The starting design is a nanobody that lies against PhnH, a protein of the phosphonate C-P lyase system from Hahellaceae. It meets this target side-on, using its CDR2 and CDR3 loops and part of its framework. All structures and outcomes described here are computed predictions about the interface, not measurements.

Target: MNTMVSGLQDASTQAQQIFRNILGAMAEPGRLFQLDKLDGPAGLNSATWQSCLALADLDTNIWIEPAVRTPQALDALRFHTGCRYTEQAEDADFAIASSNLSTPLSTFKQGSDEYPDRSCTLIVQVSDLTRGQRLRLTGPGIQSERTITIADISPDWVAQLQFNRKAFPCGIDLILTSGELLMALPRTTQITLINECASKETTCTSQ

Starting nanobody: EVQLVESGGGVVQPGGSLRLSCVASRITSGLQIMAWYRQTPGNQRDWLATILRKDRIKYADSVKGRFTVSRDNAKNTVYLQMNSLRPEDTALYYCRDFSYQYWGQGTLVTVSS

The predicted pose of the binder on its target:
Amino acid sequence: MNTMVSGLQDASTQAQQIFRNILGAMAEPGRLFQLDKLDGPAGLNSATWQSCLALADLDTNIWIEPAVRTPQALDALRFHTGCRYTEQAEDADFAIASSNLSTPLSTFKQGSDEYPDRSCTLIVQVSDLTRGQRLRLTGPGIQSERTITIADISPDWVAQLQFNRKAFPCGIDLILTSGELLMALPRTTQITLINECASKETTCTSQ
Amino acid sequence: EVQLVESGGGVVQPGGSLRLSCVASRITSGLQIMAWYRQTPGNQRDWLATILRKDRIKYADSVKGRFTVSRDNAKNTVYLQMNSLRPEDTALYYCRDFSYQYWGQGTLVTVSS
């Protein structure tokens, strides 16, 4: 029995809607967008799958972290988008990873001073965008500040995002996904950890 | 600027019920993705429930069956109905909007005999 996952039923209209959501997420970092549900291949959540369907094409090199890579995902991506898979993270136009990614963000294409847009977009599949570590966001597209949550991330992961911002105009942009939920963290967004134990000024126990 | 204001907190005996409200001011569109949290001193905010578009609702295991989320988009209000309250439900309760990541100031619930 053929197990190829379905793509977009009305590809032109649906791809435009997904693309507008991604543009909105990039324009206003940390806003959470809910896509319509569309089941993806094994290893890719709904928002990741739809992002690939809207953004990838024949000229796109895709890298997938081994921990989330499956034969079904590679086949589905090639069939529906015509993209090329690369074994080399540094060659990727799009990269798909989990929040446990050990590859440094500087490994991915950073762009150049002349062509900063020739950089990788990294899609990070996180376990939950509605709970977890609180982060403060500032920068372009944010009025004053925005507080978000991401489950199961490390302080080292946050430090890499902060280092990525310092490479401006070079660096990479991130799309965070969980199920059909999506938000973006462009390279221009400033990110800091919020100390959960400081809610009562200076009293913090066992943290 | 959007503000989220929680209300309906108070003191209640174990086994009792309370209904919390979260009213959004200055929103020109309805509330789409909202959540409830609670926090005790010295601890992280605990997620309780999320209401998504098309009224898809998820609950934390600790409150499933006892707490119910609903909303009234005409009033820009989300509710948390809390039943069978226990002393460990004592906390400051917050609502949150995900579209713009607004957080309320909180309403205190105390469950004591």
């Amino acid at each position: 029995m053929n197990t190829m996952v379905s793509g977009l039923q009305d590809a032109s209209t649906q791809a435009q809607q997904i693309f507008r959501n991604i543009l909105g997420a990039m324009a206003e970092p940390g806003r959470l967008f809910q896509l319509d549900k569309l089941d993806g291949p094994a290893g890719l959540n709904s928002a990741t799958w739809q992002s690939c369907l809207a953004l990838a094409d024949l000229d796109t090199n895709i890298w997938i972290e081994p921990a989330v890579r499956t034969p079904q995902a590679l086949d589905a991506l090639r069939f529906h988008t015509g993209c090329r898979y690369t074994e080399q993270a540094e060659d990727a136009d799009f990269a798909i990873a989990s929040s446990n990614l050990s590859t440094p963000l500087s490994t991915f294409k950073q762009g150049s001073d002349e062509y900063p847009d020739r950089s990788c977009t990294l899609i990070v599949q996180v376990s939950d965008l509605t709970r977890g570590q609180r982060l403060r966001l500032t920068g372009p597209g944010i009025q004053s500040e925005r507080t978000i949550t991401i489950a199961d991330i490390s302080p080292d992961w946050v430090a890499q995002l902060q280092f990525n911002r310092k490479a401006f105009p070079c660096g990479i942009d991130l799309i965070l996904t969980s199920g059909e939920l999506l938000m973006a963290l462009p390279r221009t967004t400033q990110i800091t950890l919020i100390n959960e134990c400081a809610s009562k000024e200076t009293t913090c126990t066992s943290q | 600027e959007v503000q989220l204001v929680e209300s309906g907190g108070g003191v209640v005996q174990p086994g009792g019920s309370l209904r919390l409200s979260c009213v959004a001011s200055r929103i020109t569109s309805g509330l789409q993705i909202m959540a409830w949290y609670r926090q005790t001193p010295g601890n992280q905010r605990d997620w309780l429930a999320t209401i998504l578009r098309k009224d898809r609702i998820k609950y934390a295991d600790s409150v499933k069956g006892r707490f119910t989320v609903s909303r009234d988009n005409a009033k820009n209000t989300v509710y948390l109905q809390m039943n069978s309250l226990r002393p460990e439900d004592t906390a400051l309760y917050y609502c949150r909007d995900f579209s713009y990541q607004y957080w309320g100031q909180g309403t205190l619930v105390t469950v004591s005999s």

Numbering is sequential along each chain, not by an antibody scheme. In CDR3, binder Arg96, Phe98 and Gln101 touch target residues including Leu32, Thr130, Arg146 and Thr149, and framework Trp103 adjoins them at target Thr147. In CDR2, Leu52 rests on target Leu181, while Arg53 and Arg56 pair with target Asp36 and Glu180. Every mutation below is made in the binder, starting from the working design, the best one so far.

The first variant changes isoleucine 33 to arginine in CDR1, where the isoleucine grazes target Leu32 and Gln34. Computed binding drops sharply, and no reliable pose emerges. A long, charged side chain probably fits poorly beside this partly nonpolar surface.

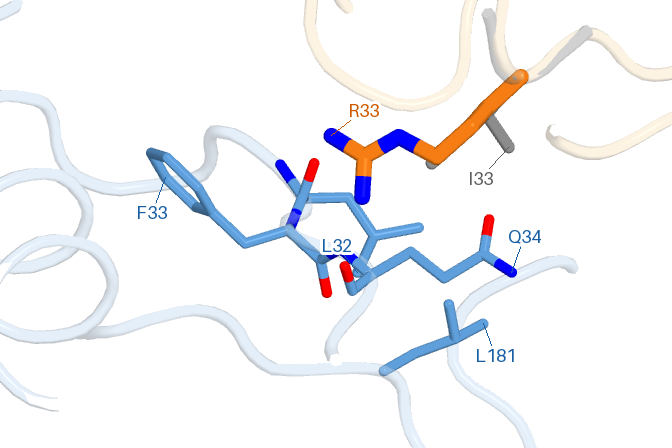
Isoleucine 33 (gray) to arginine (orange), overlaid on the earlier pose, with target Leu32, Phe33, Gln34 and Leu181 in blue. In every panel, a dashed line is a polar contact in that particular model; the description keeps to bonds found in a majority of the models.

Next comes lysine 54 to glycine, at a CDR2 position that only brushes target Asp36. The modelled interaction gets stronger, and Gly54 enters the working design. Glycine makes no lasting target contact, so contacts do not explain the gain. Its backbone freedom may help the loop settle.

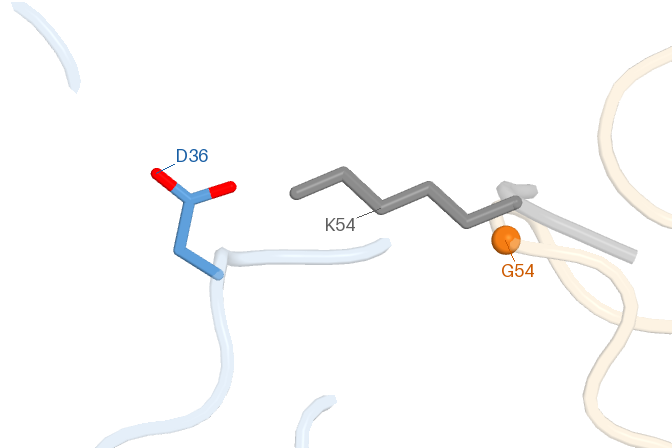
Lysine 54 to glycine, with target Asp36.

Two CDR3 mutations come together: phenylalanine 98 to isoleucine and glutamine 101 to phenylalanine. Phe98 lies against target Leu32 and Thr130 and shares a backbone hydrogen bond with Leu32. Gln101 hydrogen-bonds to the backbone of target Gly30 and touches Arg146 and Ile148. The pair is predicted to be strongly deleterious, leaving no dependable pose. Isoleucine's branching near the backbone or the loss of glutamine's polar group could be responsible, but the effects cannot be separated.

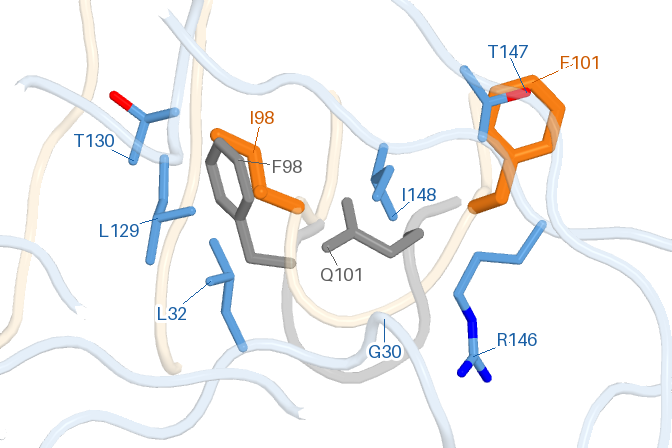
Phenylalanine 98 to isoleucine and glutamine 101 to phenylalanine, with target Gly30, Leu32, Thr130, Arg146 and Ile148.

Leucine 52 to phenylalanine enlarges the CDR2 side chain resting on target Leu181. Computed binding holds about level, and leucine stays. The ring reaches target Gln34 as well, but binder Thr50 loses its hydrogen bond and packing with target Thr130, so gain and loss may cancel.

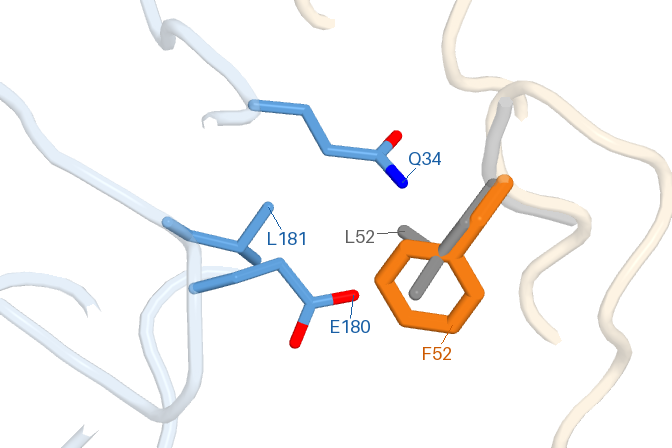
Leucine 52 to phenylalanine, with target Gln34, Glu180 and Leu181.

Arginine 53 to tyrosine replaces a residue that lies along target Gln34, hydrogen-bonds with it and forms a salt bridge to Asp36. The modelled interaction gets weaker. Tyrosine preserves the packing and the bond from its own backbone, but loses the salt bridge and the bond to Gln34's backbone. Arginine's charged, hydrogen-donating tip seems to matter.

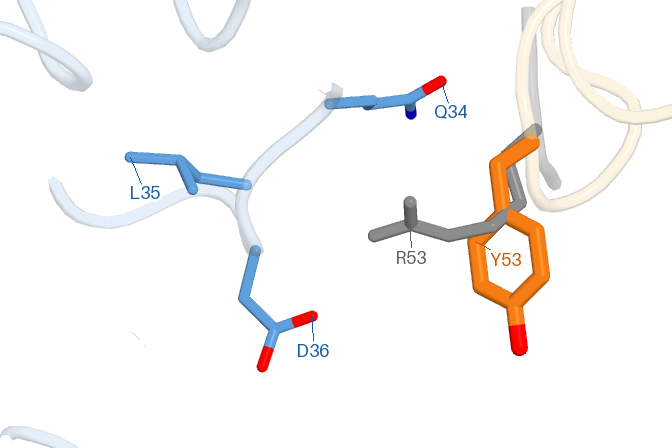
Arginine 53 to tyrosine, with target Gln34, Leu35 and Asp36.

Phenylalanine 98 to arginine puts a charge where the ring meets target Leu32 and Thr130. Computed binding falls steeply, and the nanobody cannot be placed with confidence. Burying a charge beside leucine is likely to be costly.

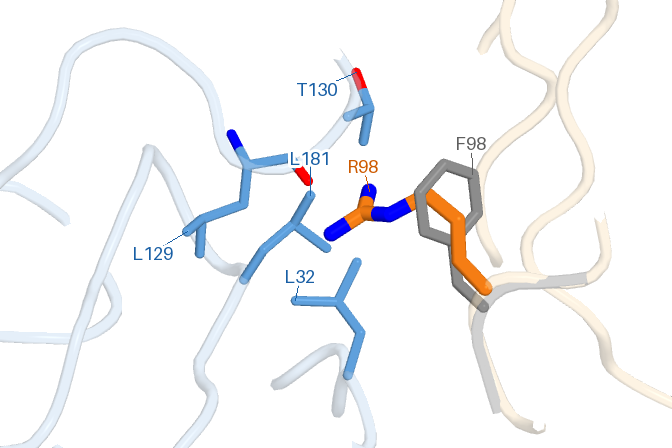
Phenylalanine 98 to arginine, overlaid on the earlier pose, with target Leu32, Leu129, Thr130 and Leu181.

Phenylalanine 98 to tryptophan offers the same target residues a larger aromatic group. It is predicted to be highly deleterious, again without a trustworthy pose. Because tryptophan is largely nonpolar, limited room is the likelier cause.

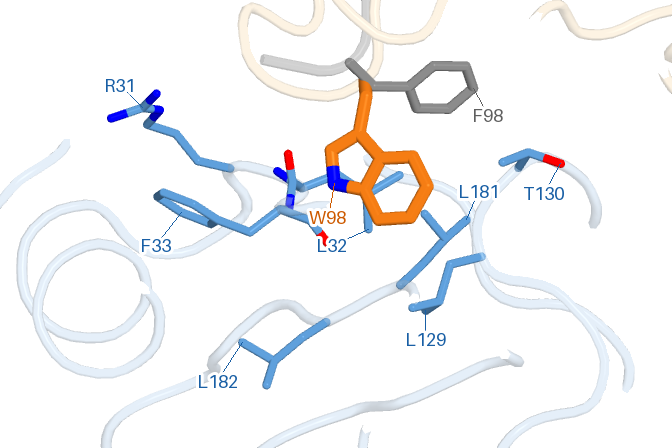
Phenylalanine 98 to tryptophan, overlaid on the earlier pose, with target residues including Leu32, Leu129, Thr130 and Leu181.

Threonine 28 to serine trims a CDR1 residue that has no stable contact with the target. The mutation is predicted to be neutral and is not kept. Serine makes no such contact either, so the missing methyl group probably matters little.

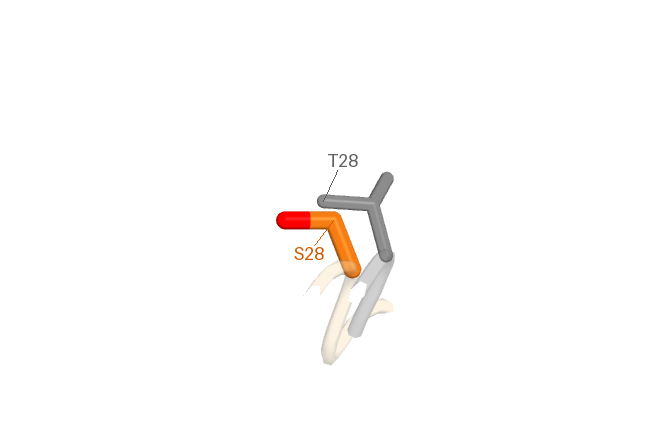
Threonine 28 to serine, with no target residue near enough to draw.

Phenylalanine 98 to serine exchanges the ring against target Leu32 and Thr130 for a small polar group. Computed binding goes up, and Ser98 joins the working design. Serine only skims Leu32, but binder Ser99 now pairs backbones with Leu32 instead of bonding to target Arg31, and binder Tyr100 gains a hydrogen bond to Arg31. Removing bulk may let CDR3 reseat, although binder Trp103 loses its packing against target Thr147 and Thr149.

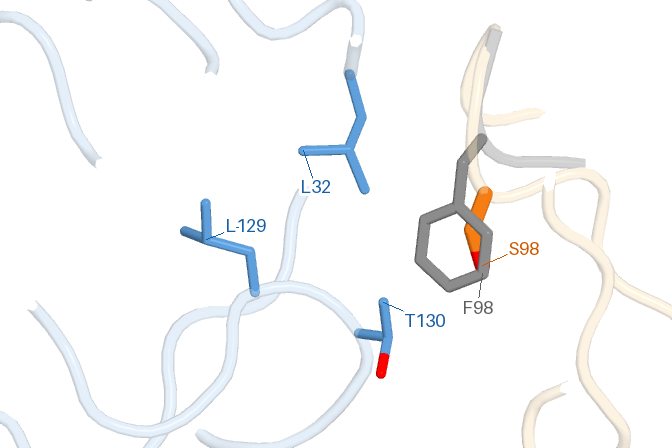
Phenylalanine 98 to serine, with target Leu32, Leu129 and Thr130.

Lysine 58 to glutamate reverses a CDR2 charge that forms a salt bridge with target Asp128. The modelled interaction is essentially unchanged, so lysine remains. Glutamate brings two negative charges close together, while binder Trp103 regains contact with target Thr147. The bridge may be worth little, or the recovered packing may compensate.

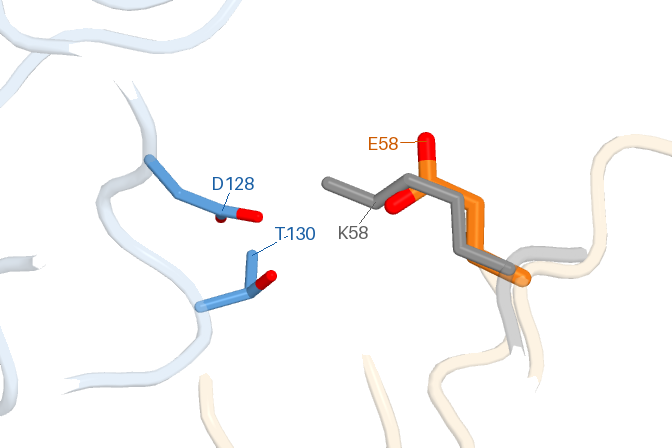
Lysine 58 to glutamate, with target Asp128 and Thr130.

Arginine 53 to glutamine shortens a side chain that, in the current working design, touches and hydrogen-bonds with target Gln34. Computed binding goes far down, with no convincing pose. Taken with the tyrosine variant, this suggests that a hydrogen-bonding group is insufficient without arginine's reach or charge.

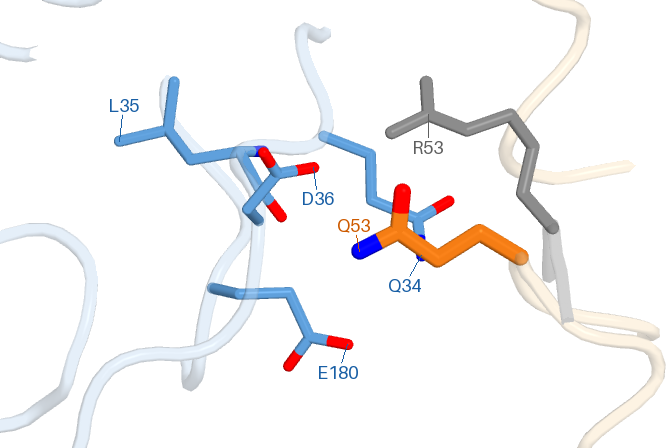
Arginine 53 to glutamine, overlaid on the earlier pose, with target Gln34, Leu35, Asp36 and Glu180.

Another variant combines threonine 50 to histidine with arginine 96 to threonine. Thr50 touches and hydrogen-bonds to target Thr130, and Arg96 does likewise with target Thr149. The modelled interaction becomes much weaker. His50 still touches Thr130 without the bond, Thr96 has no steady partner, and the nanobody shifts. New contacts form around CDR1 and CDR2, but binder Tyr37 and Ser99 lose their bonds to the target backbone. Either mutation could have removed an anchor.

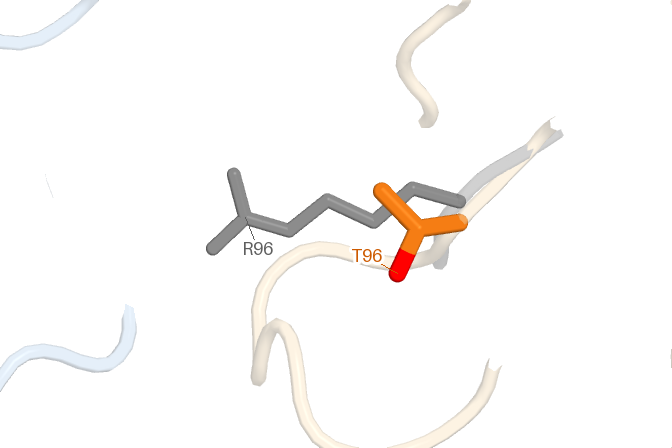
Arginine 96 to threonine, with the earlier binder overlaid on the variant's pose and no target residue drawn.

Leucine 52 to phenylalanine is now paired with serine 98 to leucine. Leu52 sits on target Leu181, and Ser98 lightly touches target Leu32. The combination is predicted to be beneficial, and both mutations are carried forward. Phe52 spans target Gln34 and Leu181, Leu98 fits against Leu32 and Thr130, and binder Trp103 packs against target Thr147 and Thr149 and bonds to the Thr147 backbone. Binder Thr50 and Lys58 release target Thr130 and Asp128. Leucine may fill the space without crowding it, but neither mutation is tested alone in this background, so the credit belongs to the pair.

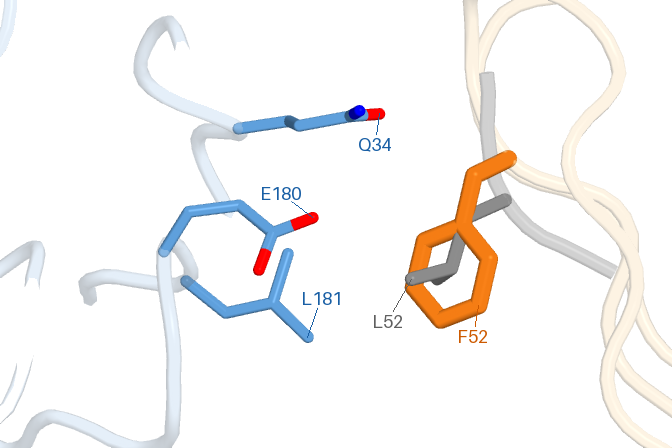
Leucine 52 to phenylalanine, with target Gln34, Glu180 and Leu181.

Serine 99 to phenylalanine alters the CDR3 residue whose backbone pairs with target Leu32. Computed binding stays about the same, and serine is retained. The backbone bond survives and the ring contacts target Arg31 and Phe33, but binder Tyr100 loses its hydrogen bond to Arg31, plausibly an even trade.

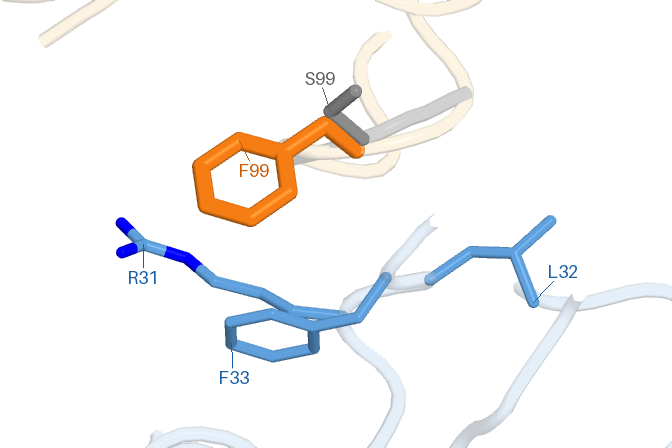
Serine 99 to phenylalanine, with target Arg31, Leu32 and Phe33.

Phenylalanine 52 to alanine removes the ring lying across target Gln34 and Leu181. The modelled interaction weakens. Alanine scarcely reaches Gln34, and binder Trp103 loses its packing with target Thr149. Since leucine and phenylalanine both reach Leu181, the position appears to need nonpolar bulk.

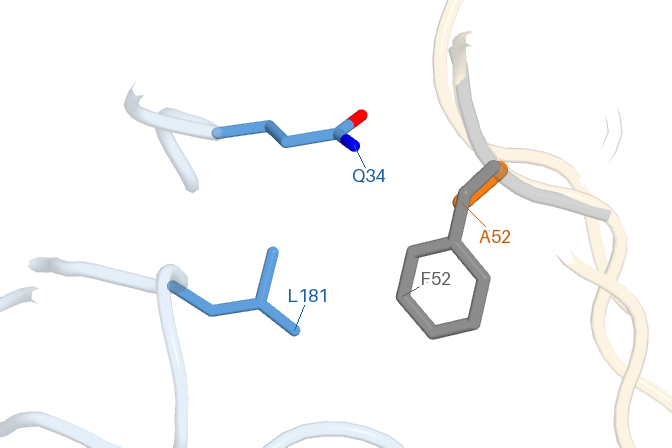
Phenylalanine 52 to alanine, with target Gln34 and Leu181.

Arginine 96 to lysine keeps the charge of a residue that touches target Thr149 and hydrogen-bonds to both it and the Thr130 backbone. This is predicted to be severely deleterious. Lysine merely grazes target Thr147, the pose shifts, and binder Leu98 and Trp103 lose their hold on target Leu32 and Thr147, respectively. Arginine's broad guanidinium group probably bridges partners that a single amine cannot.

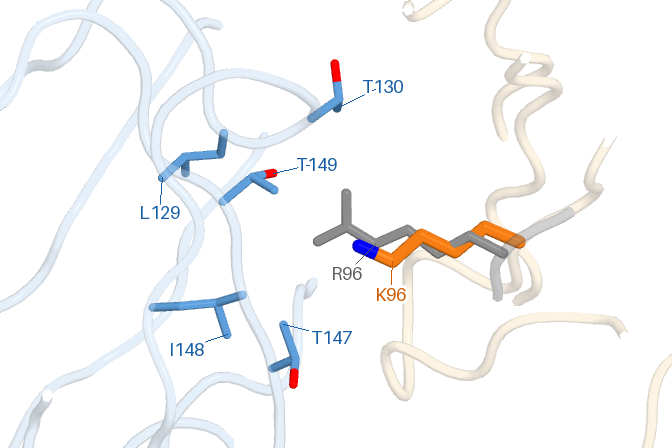
Arginine 96 to lysine, with target residues including Thr130, Thr147 and Thr149.

The best design overall carries leucine 52 to phenylalanine, lysine 54 to glycine and phenylalanine 98 to leucine. Its computed binding is far stronger than that of the starting design, though the predicted interface is only moderately certain.

Final nanobody: EVQLVESGGGVVQPGGSLRLSCVASRITSGLQIMAWYRQTPGNQRDWLATIFRGDRIKYADSVKGRFTVSRDNAKNTVYLQMNSLRPEDTALYYCRDLSYQYWGQGTLVTVSS

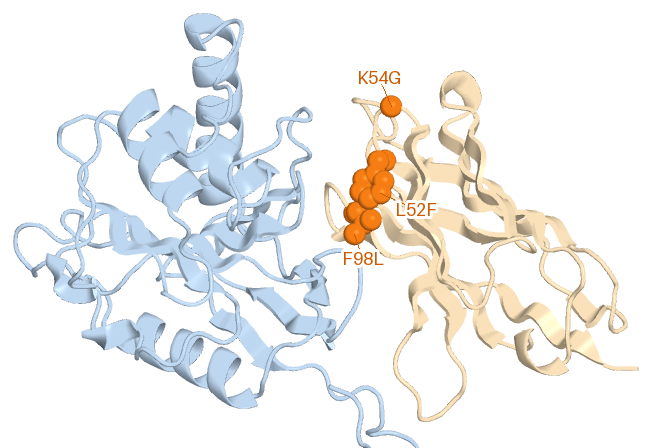
The final complex, with the target in pale blue, the binder in pale orange and side chains that differ from the start as orange spheres.

Against this target, the predictions favor arginine at binder position 96, linking target Thr130 and Thr149, and at position 53, engaging target Gln34 and Asp36. They favor a substantial nonpolar side chain at 52 over target Leu181, and glycine over lysine at 54. Position 98 suits a modest side chain: serine improves on phenylalanine, and leucine together with Phe52 does best. Binder Tyr37, Ser99, Gln101 and Trp103 complete the modelled interface with hydrogen bonds to the target backbone.

The substitutions tried at binder positions 28, 58 and 99 make little predicted difference. The predictions argue against arginine at 33 or 98, tryptophan at 98, alanine at 52, and replacing either anchoring arginine, even with lysine at 96.